Q: What chemical problem does this site pose?

A: The target is the transcriptional regulator WhiB from Actinomycetota. The site mixes aromatic and aliphatic side chains with charged ones, so a binder must cover greasy surface while leaving the charges a partner or access to water. All structures and changes in binding here come from computation, not measurement.

Q: The target sequence is: MDDWRDHAACRHEDPDLFFPIGTTGPTLVQTEQAKAVCRRCSVQEQCLRWAVDTGQFIGIWGGTSENERRALRRRAG

The starting nanobody is: QVQLVESGGGLVQAGGSLRLSCTASGYSVSTFVMAWYRQAPGKERELVAAIARSGRTGYADSVKGRFTISRDNTKNTVSLQMDSLKPEDTAVYYCNANAGHIRDYFGYQFWGQGTQVTVSS

Predicted complex (target, then binder):
């Protein structure tokens, strides 16, 4: 009955970290910090697949930005 | 179950202002990352403004300085004040709520039905 979400590394971080907002240089730093957490997450691949399949718009999910997921969805469809 | 209802759209002359409101039911808006997106005919839906759970705000470059997103937890609403409107702002505007990493609603997102904003020259 274990849910892969129970193992997600992001659950132990500041929730706002994964929602970089704005166009400044600090937003780019925040984005890379969020992606680094995702890269060490044991369930990164499950999260990414789920985010693409469910159409997540805002936020960093499975180590990907909104634009990266848009590109993945266009390629598949 | 969360429902989002947008209001405040309409027809306005260039240079004018509109205030969009998004009222949530079911859960407090403070539990979500709230955002406004817009979609013009023939274009992809694009982020306009967002307000994080902490209250941090951010804006698309095309609207920065003209639009202001705000949150009123008492009325359970998120608003978008749109000043100095341009014909390029013409679109259907959508309210979005994302639960982020909230345990019971991990990654849930909710959309309103949209409200039309038309800016005439």
């Amino acid at each position: 009955m274990d849910d892969w979400r129970d193992h997600a590394a992001c659950r132990h971080e500041d929730p706002d970290l994964f929602f970089p907002i704005g166009t400044t240089g600090p937003t780019l730093v925040q984005t890379e910090q969020a992606k680094a957490v995702c890269r060490r997450c044991s369930v990164q691949e499950q999260c990414l697949r789920w985010a693409v399949d469910t159409g997540q718009f805002i936020g960093i999910w499975g180590g990907t930005s909104e634009n990266e997921r848009r590109a993945l969805r266009r390629r598949a469809g | 179950q969360v429902q989002l209802v947008e209001s405040g759209g309409g027809l306005v002359q260039a240079g004018g202002s509109l205030r969009l409101s998004c009222t949530a039911s079911g859960y407090s808006v403070s539990t979500f990352v709230m955002a406004w997106y817009r979609q013009a005919p023939g274009k992809e839906r694009e982020l306009v403004a967002a307000i994080a759970r902490s209250g941090r705000t951010g804006y698309a470059d095309s609207v920065k300085g003209r639009f202001t997103i705000s949150r009123d937890n008492t009325k359970n609403t998120v608003s978008l004040q749109m000043d100095s409107l341009k014909p390029e702002d013409t679109a259907v505007y959508y309210c979005n709520a994302n639960a982020g990493h909230i345990r019971d609603y991990f990654g849930y997102q909710f959309w309103g039905q949209g409200t039309q904003v038309t800016v005439s020259s």

Numbering runs sequentially along each chain, not by an antibody scheme. What does the binder mutation N98T do?

A: Predicted binding is unchanged. This CDR3 residue loses its hydrogen bond to target Gln56 but still rests on Phe19 and Ile58, so the bond seems dispensable. Only improvements are carried forward, so the start remains the running best.

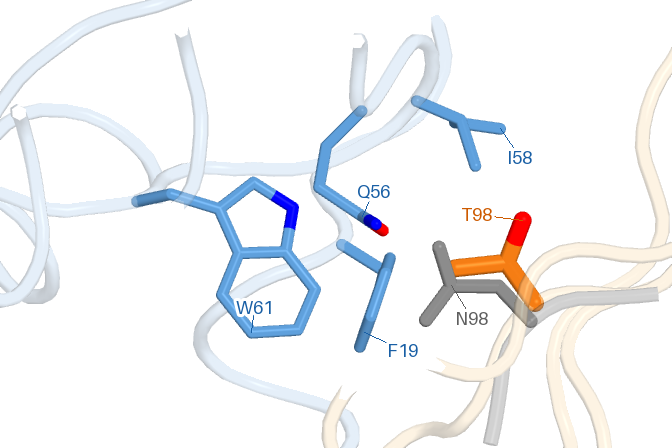
N98T near target Phe19, Gln56 and Ile58, with the old side chain gray, the new one orange and target residues blue. In every panel, a dashed line is a polar contact in that particular model; only those that persist from model to model count as bonds in the text.

Q: And R56K, in CDR2?

A: It makes no real difference to predicted binding. Arginine's hydrogen bond to target Gln30 gives way to glancing contact with Ile21, Thr27 and Gln30.

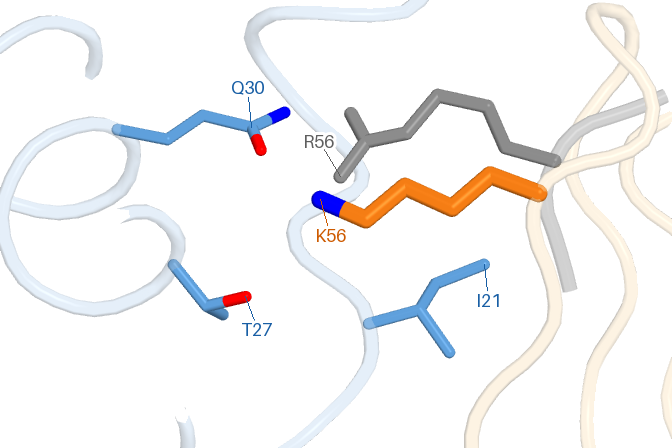
R56K with target Ile21, Thr27 and Gln30.

Q: What about R56Y/T57Y/G100V/F106D?

A: Predicted binding is greatly reduced, and the complex cannot be modelled reliably. Binder Phe106 normally lies against target Trp4, Arg5, Cys10, Trp50 and Trp61. A carboxylate among those rings is plausibly costly, but the other mutations may share the blame.

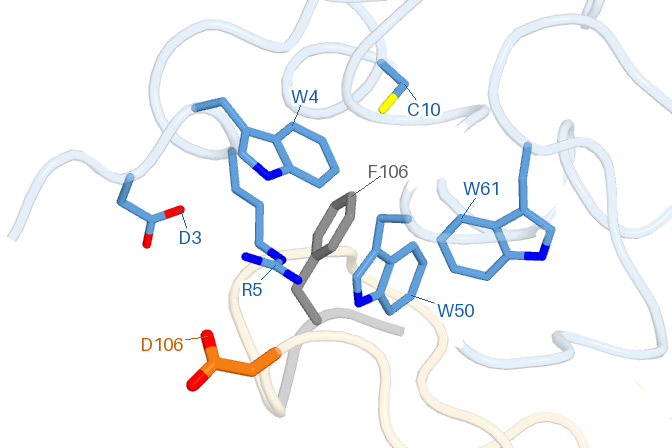
F106D with target Trp4, Cys10, Trp50 and Trp61.

Q: How does N98W fare?

A: It reduces predicted binding, leaving no trustworthy arrangement to inspect. Since asparagine and threonine both fit beside target Phe19 and Ile58, tryptophan is perhaps too bulky.

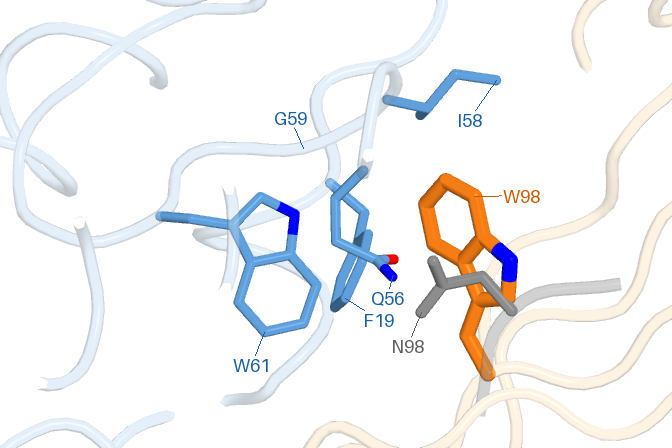
N98W with target Phe19, Gln56 and Ile58.

Q: What does V33Y do in CDR1?

A: Predicted binding stays level. Tyrosine keeps valine's contact with target Phe19 and adds packing and a hydrogen bond to Asp16. Losses may offset this: binder Ser54 and Arg45 give up backbone hydrogen bonds to target Asp16 and Arg70, and binder Tyr37 stops packing against target Glu66.

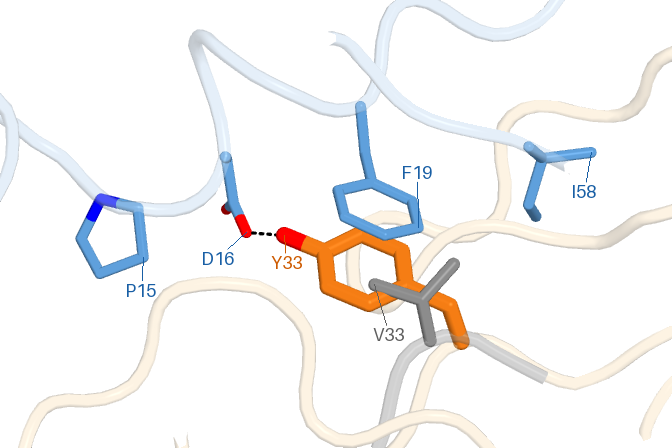
V33Y with target Asp16 and Phe19.

Q: And I51V?

A: Predicted binding is unchanged. Both side chains merely graze target Ile21.

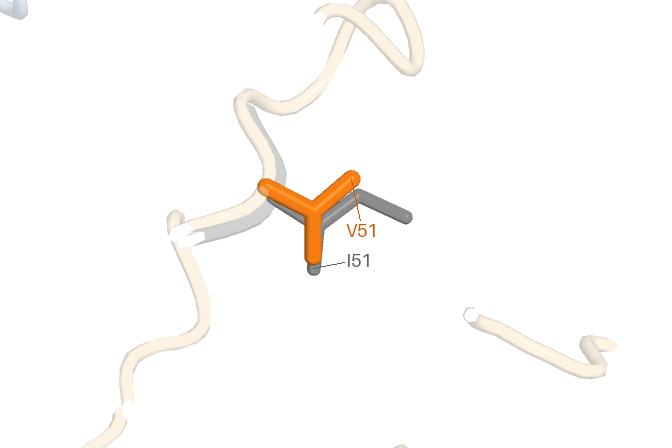
I51V, with no target residue near enough to draw.

Q: What happens with A52L?

A: Predicted binding improves, and this mutant becomes the running best. Alanine hardly reaches the target, whereas leucine extends from CDR2 onto target Asp16 and Phe19. The added packing apparently outweighs a lost backbone hydrogen bond between binder Ser54 and target Asp16.

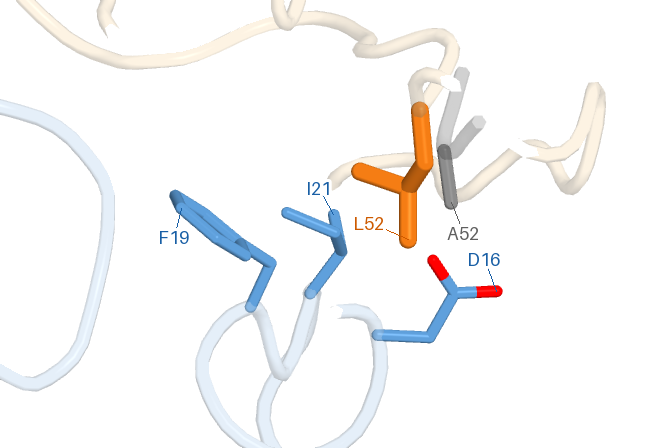
A52L with target Asp16, Phe19 and Ile21.

Q: How about G107P, in CDR3?

A: Predicted binding holds steady. Glycine's backbone hydrogen bond to target Gln56 disappears, at no evident cost, and proline only brushes target Trp50 and Thr54.

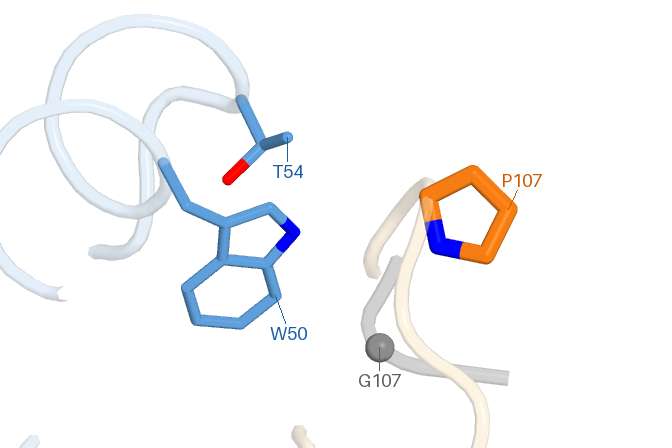
G107P with target Trp50 and Thr54, the old binder overlaid on the new pose.

Q: What comes of R56K/Y59D/N98T/Y108L?

A: Predicted binding is improved, and all four join the running best. The contacts do not explain why. Binder positions 56 and 59 stay marginal, 108 has no lasting contact either way, and Thr98 keeps target Ile58 while losing the bond to Gln56. No single mutation can take the credit.

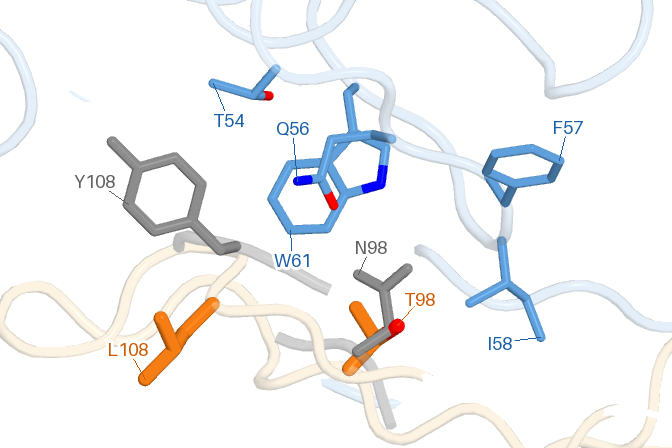
N98T/Y108L with target Gln56, Phe57 and Ile58.

Q: And R53Y?

A: Predicted binding is about the same, despite new contacts. Arginine scarcely meets target Asp16; tyrosine leans on target Pro15, and both it and binder Ser54 gain backbone hydrogen bonds to that aspartate.

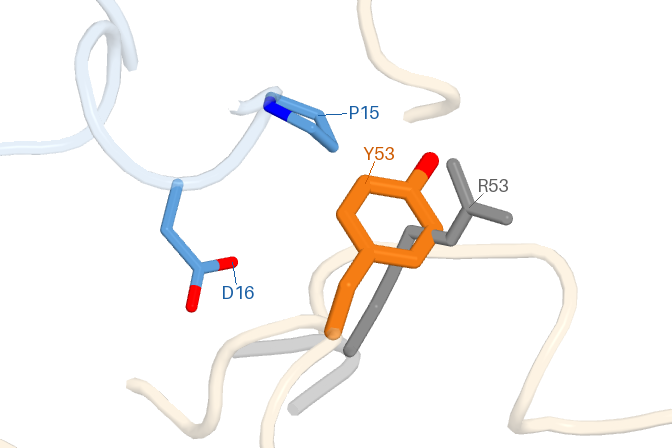
R53Y with target Pro15 and Asp16.

Q: What does D59N do?

A: It leaves predicted binding unchanged. Either residue just skims target Ile21 and Gly22, so the charge seems unimportant.

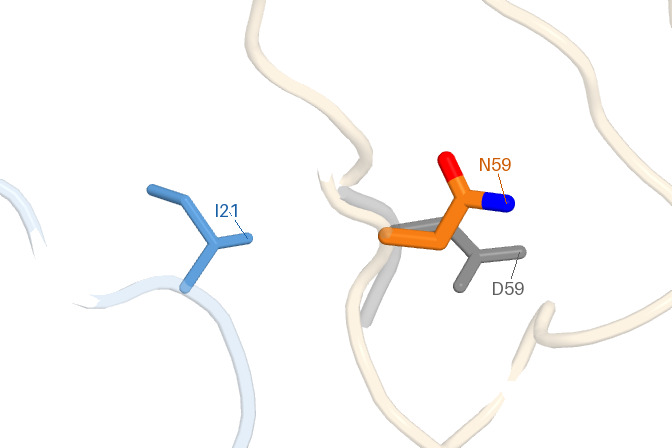
D59N with target Ile21.

Q: How does R103Y fare?

A: There is no appreciable shift in predicted binding. Tyrosine settles against target Arg11 where arginine has no stable partner, but this evidently adds little.

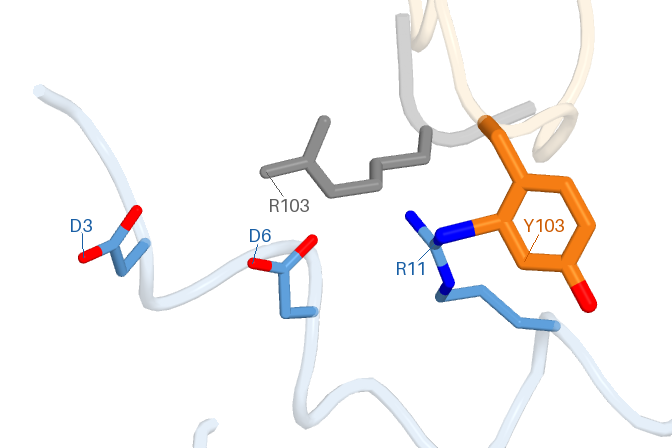
R103Y with target Asp3, Asp6 and Arg11.

Q: What about the reversal, T98N?

A: Predicted binding is unchanged, so Thr98 stays. The hydrogen bond to target Gln56 returns and contact with Ile58 persists, while binder Phe106 loses target Cys10. Again the two small residues look interchangeable.

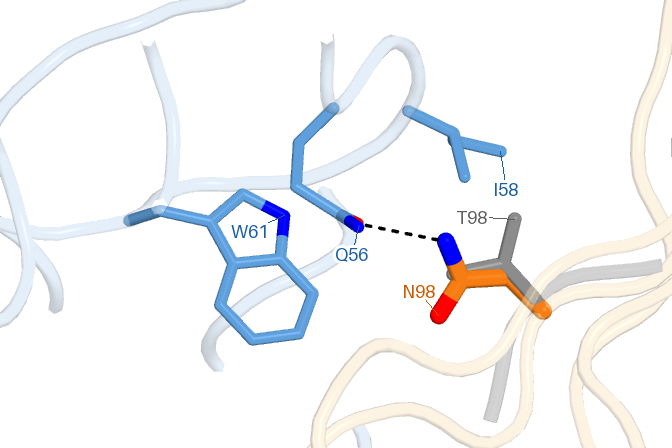
T98N with target Gln56, Ile58 and Trp61.

Q: And S54A/H101N/R103K/G107F?

A: This mutant has reduced predicted binding. Binder His101 touches target Cys10, Phe18, Phe19 and Trp61 and hydrogen-bonds to the Ile60 backbone; asparagine keeps only Cys10. Binder Phe107 moves onto target Trp4, Arg5, Trp50 and Trp61, seemingly displacing binder Phe106, which loses Trp4, Cys10 and Trp50. Binder Ala54 bonds to target Asp16 only through the backbone, and binder Lys103 grazes target Arg11. The individual effects cannot be separated.

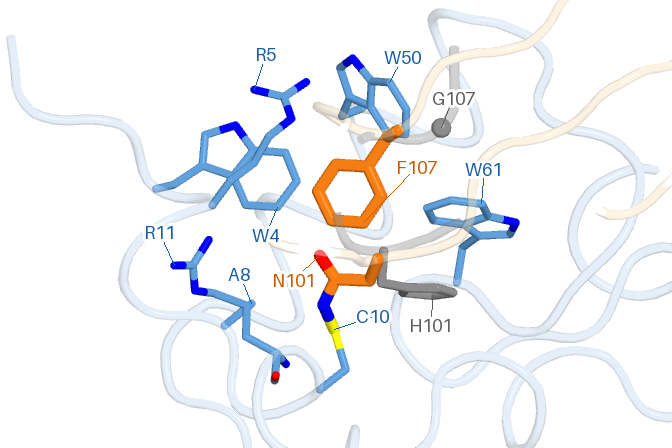
H101N/G107F with target Trp4, Cys10, Trp50 and Trp61.

Q: What happens with F106W?

A: Predicted binding is greatly improved, making this the running best. Tryptophan keeps phenylalanine's contacts with target Trp4, Arg5, Cys10, Cys47, Trp50 and Trp61 and adds Ala8 and Arg11. The larger ring probably fills this aromatic pocket more fully. Binder Arg103 also gains packing against target Asp3 and Arg5, and a salt bridge to Asp3.

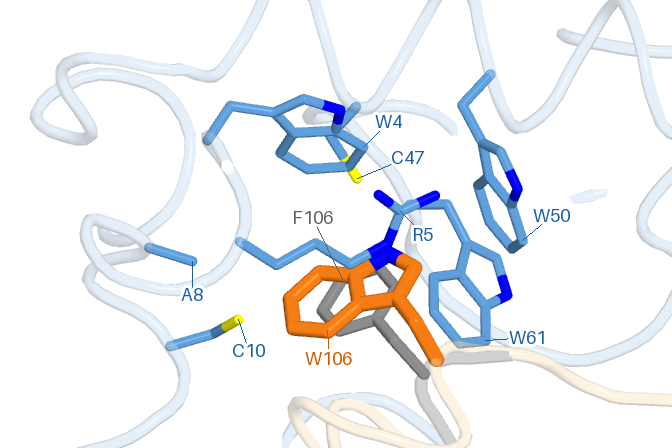
F106W with target Trp4, Ala8, Trp50 and Trp61.

Q: How about D59A?

A: Predicted binding does not move. Like aspartate, alanine sits at the fringe, near target Ile21.

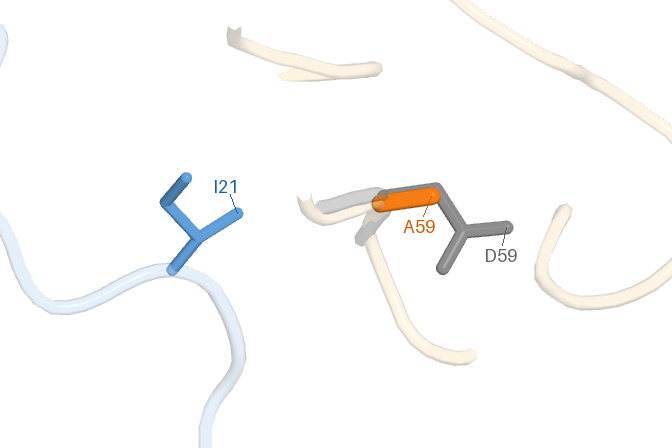
D59A with target Ile21.

Q: What does G107K do?

A: It sharply reduces predicted binding. Lysine finds no steady partner and loses glycine's backbone bond to target Gln56, though proline loses that harmlessly. The likelier cause is a long side chain rearranging the loop: binder His101 leaves target Cys10, Phe18 and Phe19, and new contacts elsewhere with target Pro15, Gln56 and Ile58 do not compensate.

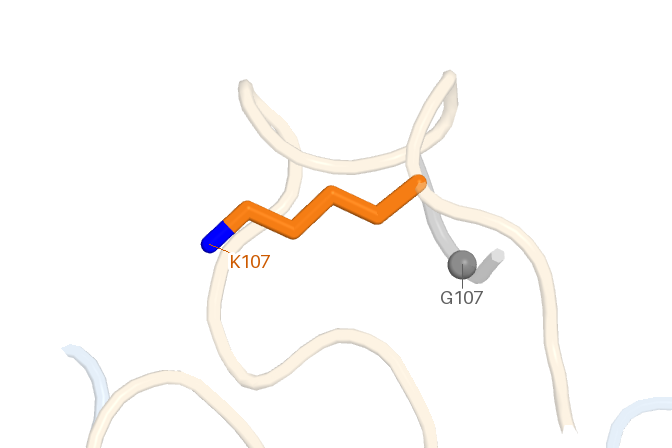
G107K, the old binder overlaid on the new pose, with no target residue near enough to draw.

Q: And G58K?

A: Predicted binding is reduced. Lysine presses against target Ile21, which glycine barely reaches, but binder Gln109 loses its hydrogen bond to the backbone of target Gly55. The added bulk may shift how the binder sits.

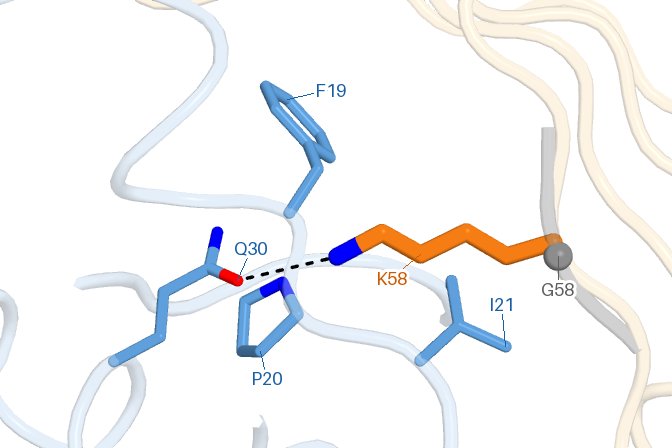
G58K with target Phe19, Pro20, Ile21 and Gln30.

Q: Which design is best overall?

A: The one carrying A52L/R56K/Y59D/N98T/F106W/Y108L. Its predicted binding is greatly improved over the start, and its interface is modelled with confidence.

Its sequence is: QVQLVESGGGLVQAGGSLRLSCTASGYSVSTFVMAWYRQAPGKERELVAAILRSGKTGDADSVKGRFTISRDNTKNTVSLQMDSLKPEDTAVYYCNATAGHIRDYWGLQFWGQGTQVTVSS

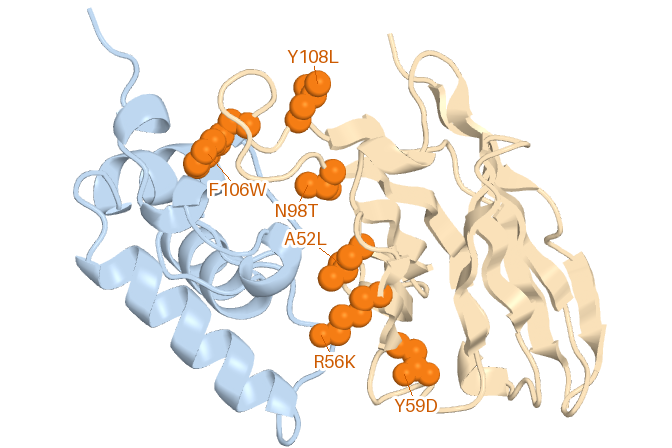
The whole final complex, with the target pale blue, the binder pale orange and side chains differing from the start as orange spheres.

Q: What does this target want from a binder?

A: The predictions favor a large aromatic at binder position 106, tryptophan over phenylalanine, among the target's tryptophans, and leucine at 52 to reach target Phe19. They also favor keeping binder His101 against target Phe18, Phe19 and Trp61, and a small residue at 98 beside target Ile58.

The binder's framework contributes contacts too, though no mutant tests them: Tyr37, Arg45 and Trp111 gather around target Phe57, and binder Glu44 forms salt bridges with target Arg70 and Arg74. Binder positions 51, 53, 56 and 59 tolerate the single mutations tried, and gaining or losing one hydrogen bond often matters little.

The predictions disfavor tryptophan at 98, lysine in place of binder Gly58 or Gly107 and, less certainly, a negative charge at 106 or any change that pulls binder residues 101 and 106 from their aromatic partners.